Engineer: How does a nanobody grip a helical surface where nonpolar side chains lie among charged ones, many of them arginines? The target is a DUF3263 domain-containing protein from Bowdeniella nasicola.

Its sequence is: MGELSEVEQAMLRFESQYWRLAGAKERAIRETFDVTSTEYYLHLARLIDRPEAMAAHPMTVKKLLNERDSRARSRARRQRVDVNR

The starting nanobody is: QVQLQESGGGLVQPGGSLRLSCAASGSISSLDEMGWYRQDPGKGRELVALIYSSGRTLYAGSVKGRFTISRDNAKNTVYLEMSSLKPEDTAVYYCNAANVNEGLTLDEFWGQGTQVTVSS

Predicted complex (target, then binder):
């Protein structure tokens, strides 16, 4: 296990901000990190499971994990409905 | 569900070349990210190279300039061209593919691995 890189810490600080408009967030991602939103979220999804991220940015990581868990439950419910058709 | 099938591993002398291939099949029409990891016995998996559906690539520093990743989106296949191989490149190479869904849910898939051995 290693410490968070400067980019990883910047991603978590970026997520601690309030983003009212999805389009504005997507533009800021490209401007700040020079990646597409898909690339950013692939990295973020892996980052929030690391213990180092929870240690350094606990409120942000807890928020993101709670949002992920809520969306995973909703997705599983939709998939069960599709199978039962 | 996505299945990954690697091929192309083997034994090669130092300075040699190999080409790894990995074909993805199953119920997914596209993959956000494909790539290669490698693992020495008793250690964790190490990133080697990634390629995104956009064509953007990322390499581990230890292989940059020697390895080239590419993908054929029509065949859902990723390739790793390995040149100037060194004994320290000896490892099991795993194909990886991933999609990120809304809400930071990562759907991740792994192949069974292919052995690359660089030895005189």
């Amino acid at each position: 296990m290693g410490e968070l890189s400067e980019v990883e810490q910047a991603m978590l600080r970026f997520e601690s901000q309030y983003w009212r408009l999805a389009g504005a967030k997507e533009r800021a991602i490209r401007e700040t990190f020079d990646v597409t939103s898909t690339e950013y979220y692939l990295h973020l999804a892996r980052l929030i499971d690391r213990p180092e991220a929870m240690a350094a940015h606990p409120m942000t990581v807890k928020k993101l994990l709670n949002e992920r868990d809520s969306r995973a439950r909703s997705r599983a419910r939709r998939q069960r409905v599709d199978v039962n058709r | 569900q996505v299945q990954l099938q690697e091929s192309g591993g083997g034994l090669v002398q130092p300075g040699g070349s190999l080409r790894l291939s990995c074909a993805a099949s199953g119920s997914i029409s596209s993959l956000d990210e494909m790539g290669w990891y490698r693992q020495d016995p008793g250690k964790g998996r190490e990133l080697v190279a990634l390629i995104y559906s956009s064509g953007r690539t990322l390499y581990a520093g230890s292989v940059k300039g020697r390895f080239t990743i590419s993908r054929d989106n029509a065949k859902n296949t990723v390739y790793l061209e390995m040149s100037s191989l060194k004994p320290e490149d000896t490892a099991v190479y795993y194909c990886n593919a991933a999609n990120v869904n809304e809400g930071l849910t990562l759907d991740e898939f792994w192949g069974q691995g292919t052995q690359v051995t660089v030895s005189s």

Analyst: The structures and binding effects are all computed from modelled interfaces, not measured. Numbering runs sequentially along each chain, without an antibody scheme. At the start, the binder's CDR1 and CDR2 loops meet the target around Glu39 and Leu42, while CDR3 covers its Tyr41 and Ala45 and reaches Arg71 on another helix.

Engineer: What comes of changing the binder's aspartate 32 to serine, in CDR1?

Analyst: It is predicted to be tolerated, with no real gain, so the starting design remains the baseline. Aspartate rests against the target's Thr38 and Leu42, which serine only grazes. Elsewhere, a salt bridge forms with target Arg75 and one with target Glu39 disappears.

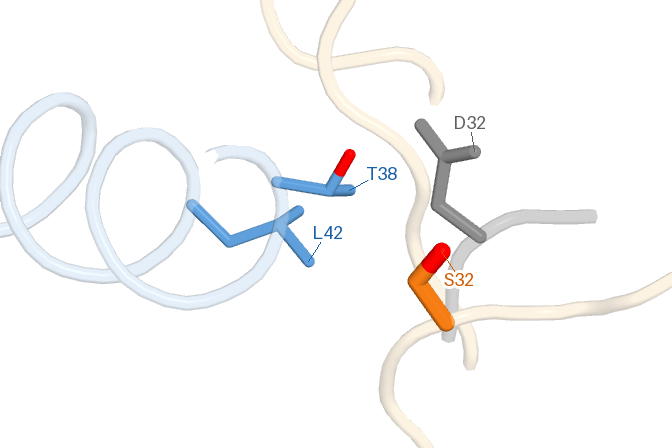
Aspartate 32 to serine beside target Thr38 and Leu42, with the old side chain gray, the new one orange and target residues blue. These views use one predicted model apiece and draw its polar contacts as dashes; the text counts only contacts that most of the models share.

Engineer: And tyrosine 52 to alanine, in CDR2?

Analyst: It scores level with the baseline and is not kept. Alanine still meets target Glu39 but loses the contact with Leu42 and the hydrogen bond to His43. The binder's Leu106 now reaches that leucine, which may compensate.

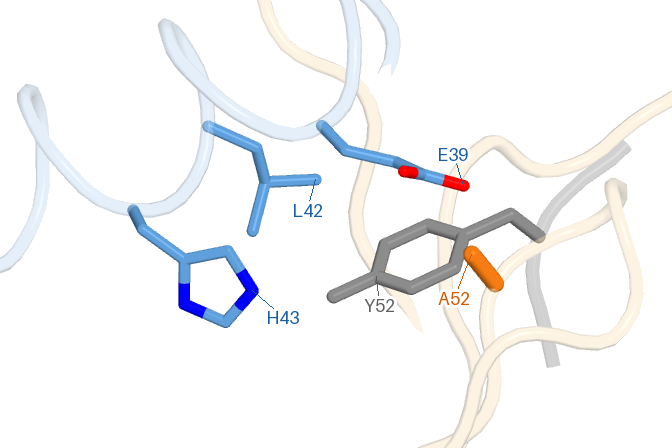
Tyrosine 52 to alanine, with target Glu39, Leu42 and His43.

Engineer: Suppose a round combines tyrosine 52 to lysine with two CDR3 substitutions, glycine 103 to tryptophan and leucine 106 to aspartate.

Analyst: That is predicted to impair binding severely, and no reliable pose emerges. In the baseline, Leu106 lies against the target's Ala45 and Arg46, and Gly103 skims its Arg68 and Arg71. Charge replacing nonpolar contact, or bulk replacing glycine, could be responsible, but the effects cannot be separated.

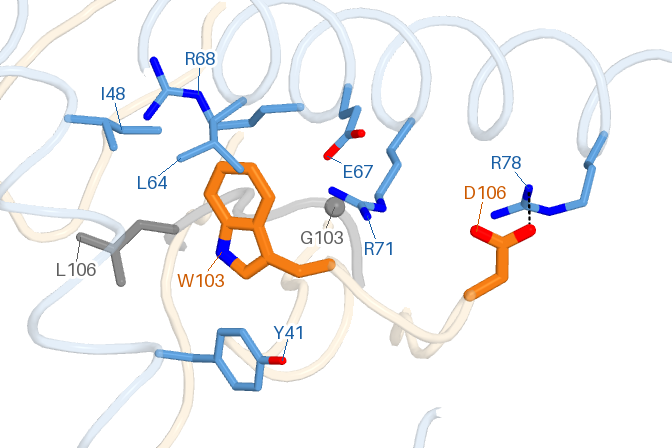
Glycine 103 to tryptophan and leucine 106 to aspartate, with target residues including Tyr41, Leu64, Arg68 and Arg71.

Engineer: What about glutamate 102 to glycine, in CDR3?

Analyst: Predicted binding hardly moves, and the baseline stays. The salt bridge to target Arg71 goes, while the binder's Leu104 gains contact with target Arg68. That charge pair appears dispensable.

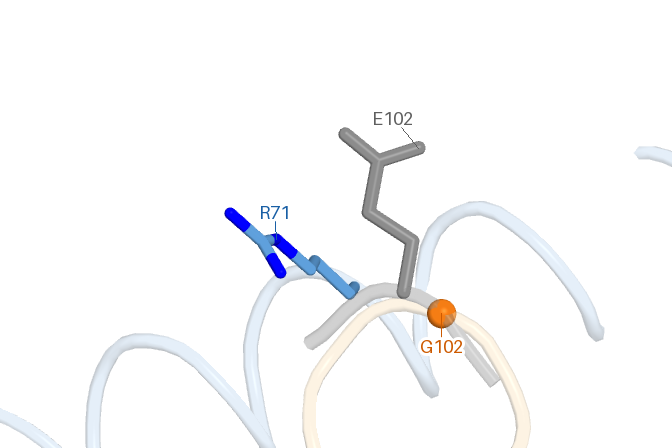
Glutamate 102 to glycine, near target Arg71.

Engineer: And glutamate 102 to proline?

Analyst: This is predicted to improve binding, and it becomes the baseline. Proline also gives up the salt bridge and only brushes target Arg71 and Arg75, so contacts do not explain the gain. Since glycine brings no benefit, proline's restricted backbone may be steadying a useful loop shape.

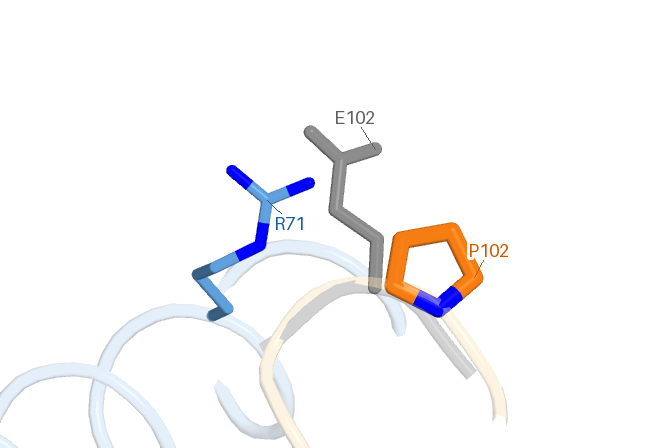
Glutamate 102 to proline, near target Arg71.

Engineer: How do valine 100 to alanine, leucine 104 to phenylalanine and glutamate 108 to leucine fare together in CDR3?

Analyst: They come out far behind in the prediction, with no dependable placement on the target. Before the change, Val100 touches target Tyr41 and Leu42, Leu104 nestles among target Tyr41, Leu44, Ala45 and Leu64, and Glu108 pairs with target Arg46. The set may spoil a close nonpolar fit while removing a charge pair, though no single culprit is isolated.

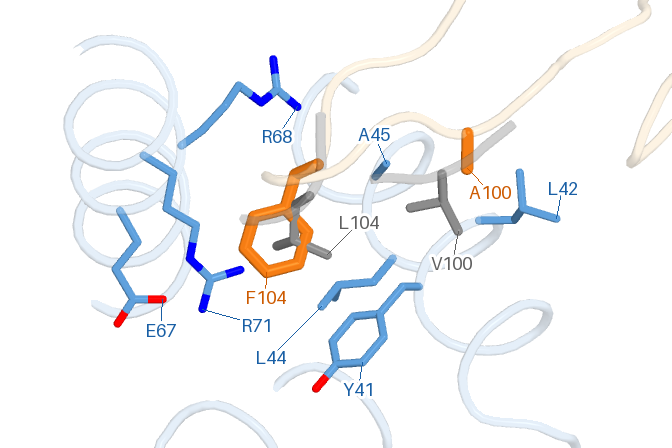
Leucine 104 to phenylalanine and valine 100 to alanine, with target residues including Tyr41, Leu42, Leu44 and Ala45.

Engineer: What does threonine 105 to isoleucine do in that loop?

Analyst: It is expected to enhance affinity greatly and is carried forward. Threonine makes only glancing contact with target Arg68 and Arg75, whereas isoleucine settles against Ala72 on the same helix. Alanine's small methyl group plausibly leaves room among the arginines for a larger nonpolar partner.

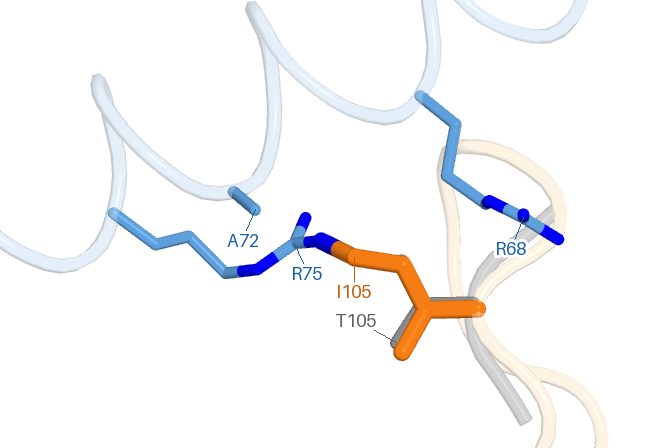
Threonine 105 to isoleucine, with target Arg68, Ala72 and Arg75.

Engineer: And glycine 103 to alanine?

Analyst: The prediction is essentially unchanged, so glycine stays. Alanine leans on target Arg71, and the binder's Pro102 gains target Tyr41. Meanwhile binder Asp32 loses target Leu42 and binder Leu106 loses target Ala45, so gains and losses may cancel.

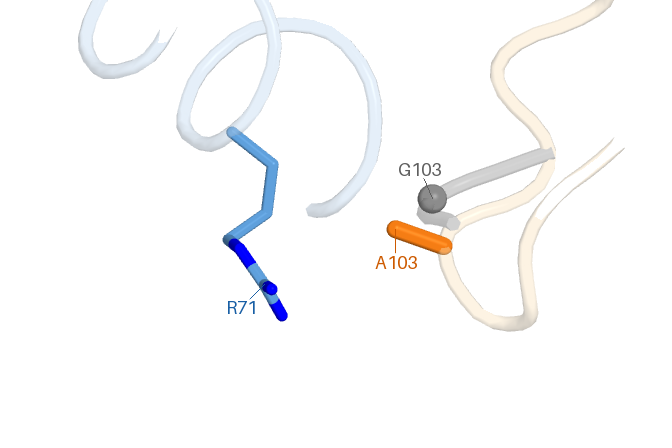
Glycine 103 to alanine, beside target Arg71.

Engineer: Take leucine 58 to isoleucine in CDR2, with alanine 98 to threonine and valine 100 to leucine in CDR3.

Analyst: The combination scores above the baseline, and all three are kept. Thr98 donates or accepts a hydrogen bond at target Arg46, which alanine scarcely reaches. Leu100 retains target Tyr41 and Leu42 and adds Thr38, while position 58 goes from no steady contact to grazing target His43.

Elsewhere, the binder's Tyr52 regains its hydrogen bond to that histidine, Asp32 and Glu33 lose target Leu42, and Glu108 loses its bridge to target Arg46. The new hydroxyl and longer nonpolar chain may both help, but neither can take the credit alone.

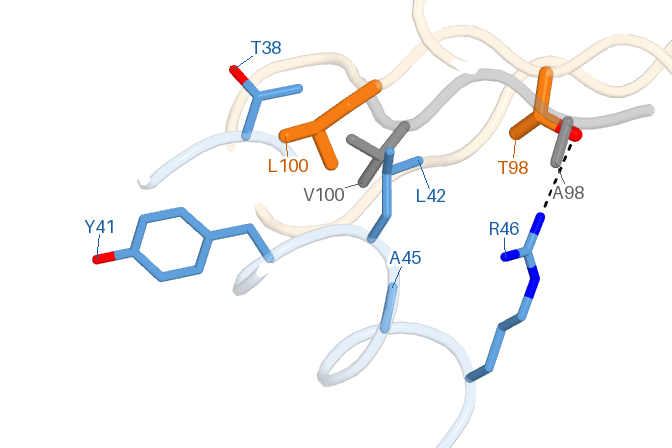
Valine 100 to leucine and alanine 98 to threonine, with target Thr38, Tyr41, Leu42, Ala45 and Arg46.

Engineer: What about leucine 50 to phenylalanine and tyrosine 52 to tryptophan in CDR2, plus isoleucine 105 to phenylalanine?

Analyst: Together they are expected to reduce affinity sharply, leaving the pose uncertain. In the baseline, Leu50 has no steady target contact, Tyr52 meets target Glu39, Leu42 and His43, and Ile105 lies on target Arg71 and Ala72. Any of the bulkier rings might crowd the interface or the binder's own loops.

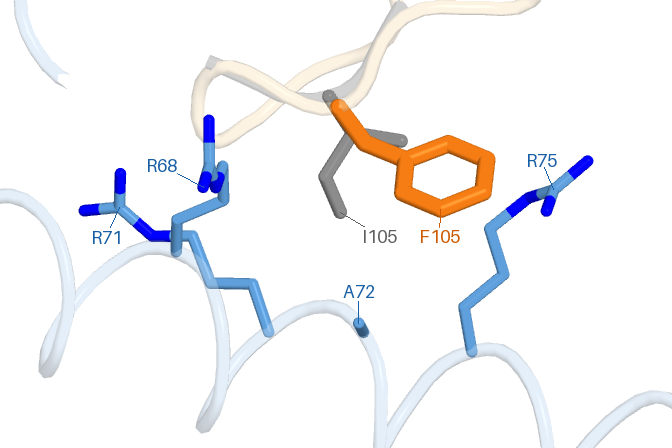
Isoleucine 105 to phenylalanine, with target Arg68, Arg71, Ala72 and Arg75.

Engineer: And glutamate 33 to phenylalanine in CDR1, with leucine 100 to tyrosine and glycine 103 to aspartate?

Analyst: That set scores far below the baseline and yields no trustworthy pose. Phenylalanine cannot reproduce Glu33's salt bridge to target Arg46, and tyrosine may fit poorly where Leu100 covers target Thr38, Tyr41 and Leu42. Losing the glycine could also contribute.

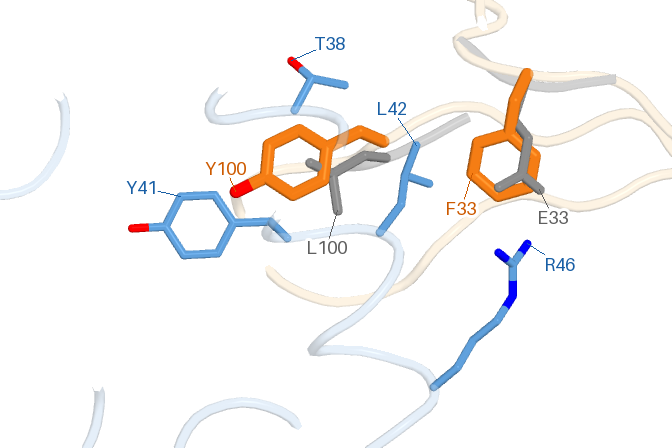
Leucine 100 to tyrosine and glutamate 33 to phenylalanine, laid onto the earlier design's pose, with target Thr38, Tyr41, Leu42 and Arg46.

Engineer: What does glycine 103 to alanine do alone on the present baseline?

Analyst: Here it is predicted to be highly damaging, so glycine stays again. Glycine only skims target Arg68 and Arg71, and the alanine variant cannot be placed reliably, so contacts offer little explanation. The same substitution is tolerated before positions 58, 98 and 100 change, which suggests the loop now has less room or needs glycine's backbone freedom. Tolerance in one sequence need not transfer to a close relative.

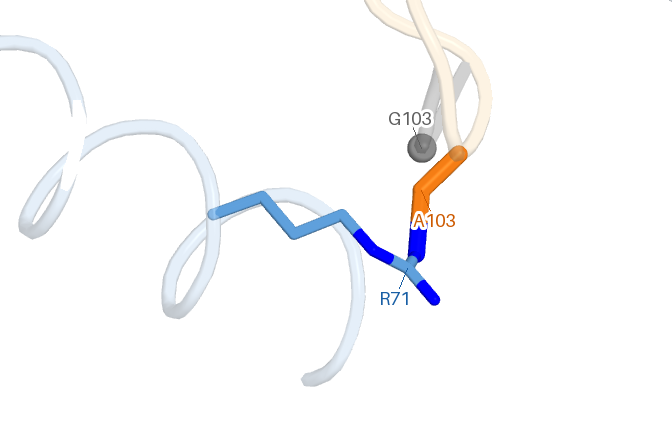
Glycine 103 to alanine, with target Arg71.

Engineer: How about threonine 98 to serine, leucine 104 to valine and leucine 106 to glycine?

Analyst: This round falls far behind in the prediction, without a convincing pose. All three side chains shrink: Thr98 at target Arg46, Leu104 in the patch around target Leu44 and Leu64, and Leu106 on target Ala45 and Arg46. Serine retains a hydroxyl, so lost nonpolar bulk is a reasonable, unproven explanation.

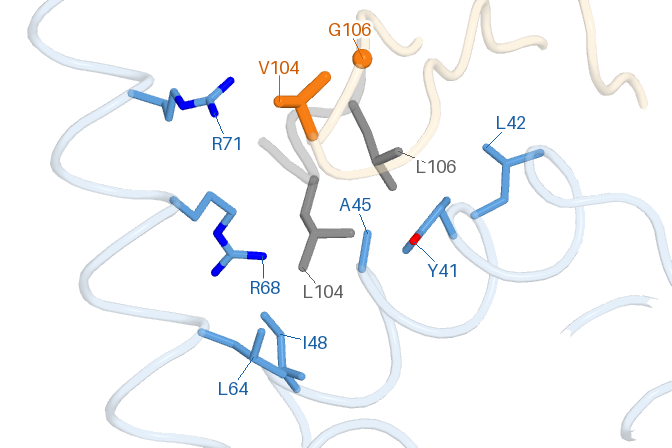
Leucine 104 to valine and leucine 106 to glycine, laid onto the earlier design's pose, with target residues including Tyr41, Ala45, Ile48 and Leu64.

Engineer: Back in CDR2, what follows from tyrosine 52 to leucine?

Analyst: It is predicted to impair binding, and tyrosine stays. Leucine keeps target Glu39 but loses Leu42 and the His43 hydrogen bond, although binder Ile105 gains target Arg68. Alanine loses the same contacts without penalty in the starting design, so the cost may reflect leucine's shape or the changed surroundings.

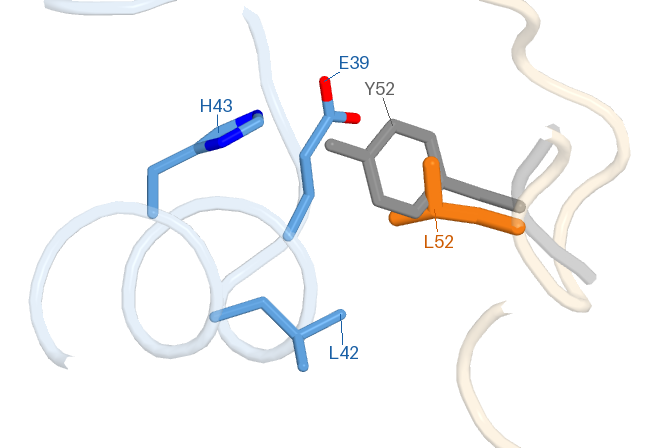
Tyrosine 52 to leucine, with target Glu39, Leu42 and His43.

Engineer: And serine 54 to lysine, in the same loop?

Analyst: It scores about even and is not adopted. Serine's hydrogen bond to target Glu39 disappears, and lysine finds no lasting partner. An opposite charge nearby does not guarantee a salt bridge.

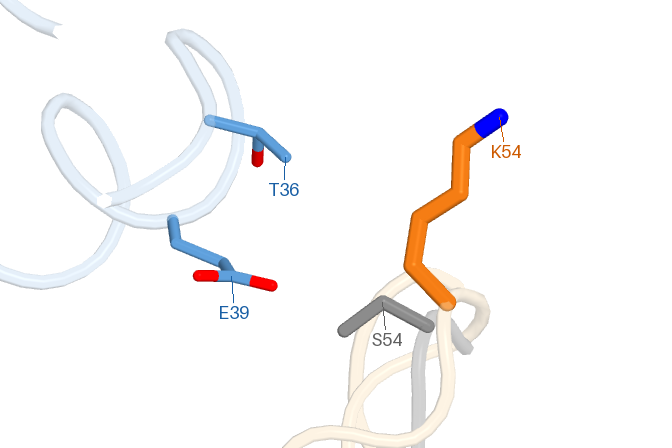
Serine 54 to lysine, with target Thr36 and Glu39.

Engineer: What of asparagine 96 to serine, at the base of CDR3?

Analyst: Expected affinity is much the same, and the baseline holds. Neither residue steadily engages the target. The bridge from binder Glu108 to target Arg46 returns without evident benefit.

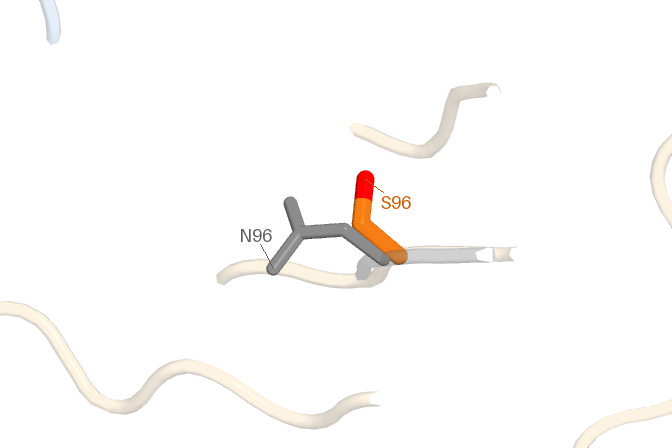
Asparagine 96 to serine, with no target residue close enough to draw.

Engineer: And leucine 31 to isoleucine, in CDR1?

Analyst: That is predicted to be neutral and is not carried forward. Neither side chain holds a target contact. Binder Tyr52 loses its hydrogen bond to target His43, suggesting that this bond alone is not decisive.

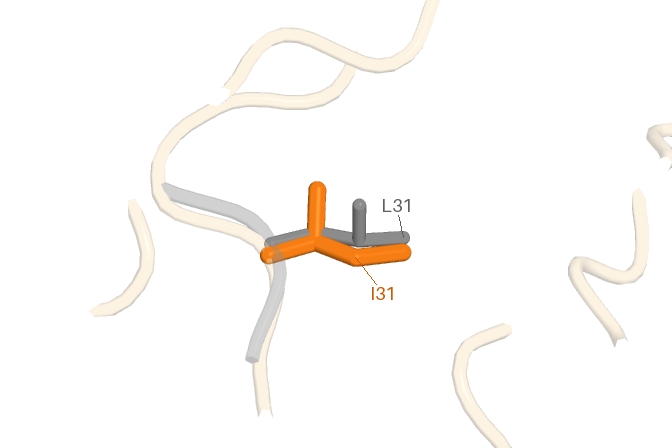
Leucine 31 to isoleucine, with no target residue near enough to show.

Engineer: Which design comes out best overall?

Analyst: The one carrying glutamate 102 to proline, threonine 105 to isoleucine, leucine 58 to isoleucine, alanine 98 to threonine and valine 100 to leucine. It scores far above the start, with a confidently predicted interface.

Its sequence is: QVQLQESGGGLVQPGGSLRLSCAASGSISSLDEMGWYRQDPGKGRELVALIYSSGRTIYAGSVKGRFTISRDNAKNTVYLEMSSLKPEDTAVYYCNATNLNPGLILDEFWGQGTQVTVSS

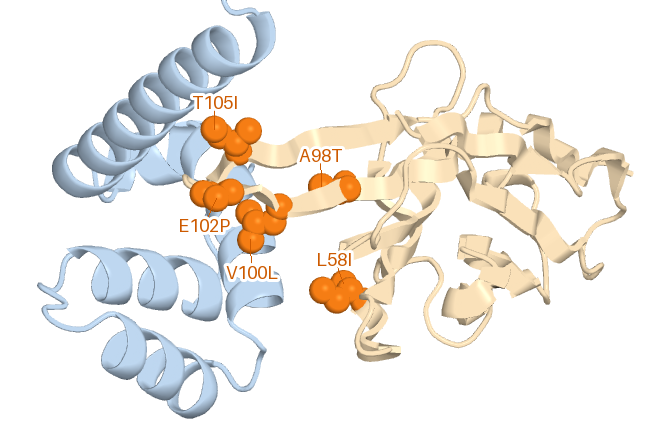
The whole final complex, with the target pale blue, the binder pale orange and side chains that differ from the start as orange spheres.

Engineer: So what does this target want from a binder?

Analyst: The predictions favor aliphatic side chains along CDR3: Leu100 on target Thr38, Tyr41 and Leu42; Leu104 among target Tyr41, Leu44, Ala45 and Leu64; Ile105 on target Arg71 and Ala72; and Leu106 on target Ala45 and Arg46. Ile105 has the clearest individual support, followed by Pro102, which probably shapes the loop. Evidence for the leucines comes only from combined substitutions.

Around that core, the favored design offers polar partners: Glu33 and Thr98 for target Arg46, Asp107 for target Arg75, and Tyr52 for target His43, with its ring on Glu39 and Leu42. The salt bridge from binder position 102 and the hydrogen bond from position 54 appear expendable.

In the final setting, the predictions favor keeping glycine at 103 and tyrosine over leucine at 52. They disfavor the combinations that shrink the CDR3 leucines or introduce larger aromatic rings around the interface.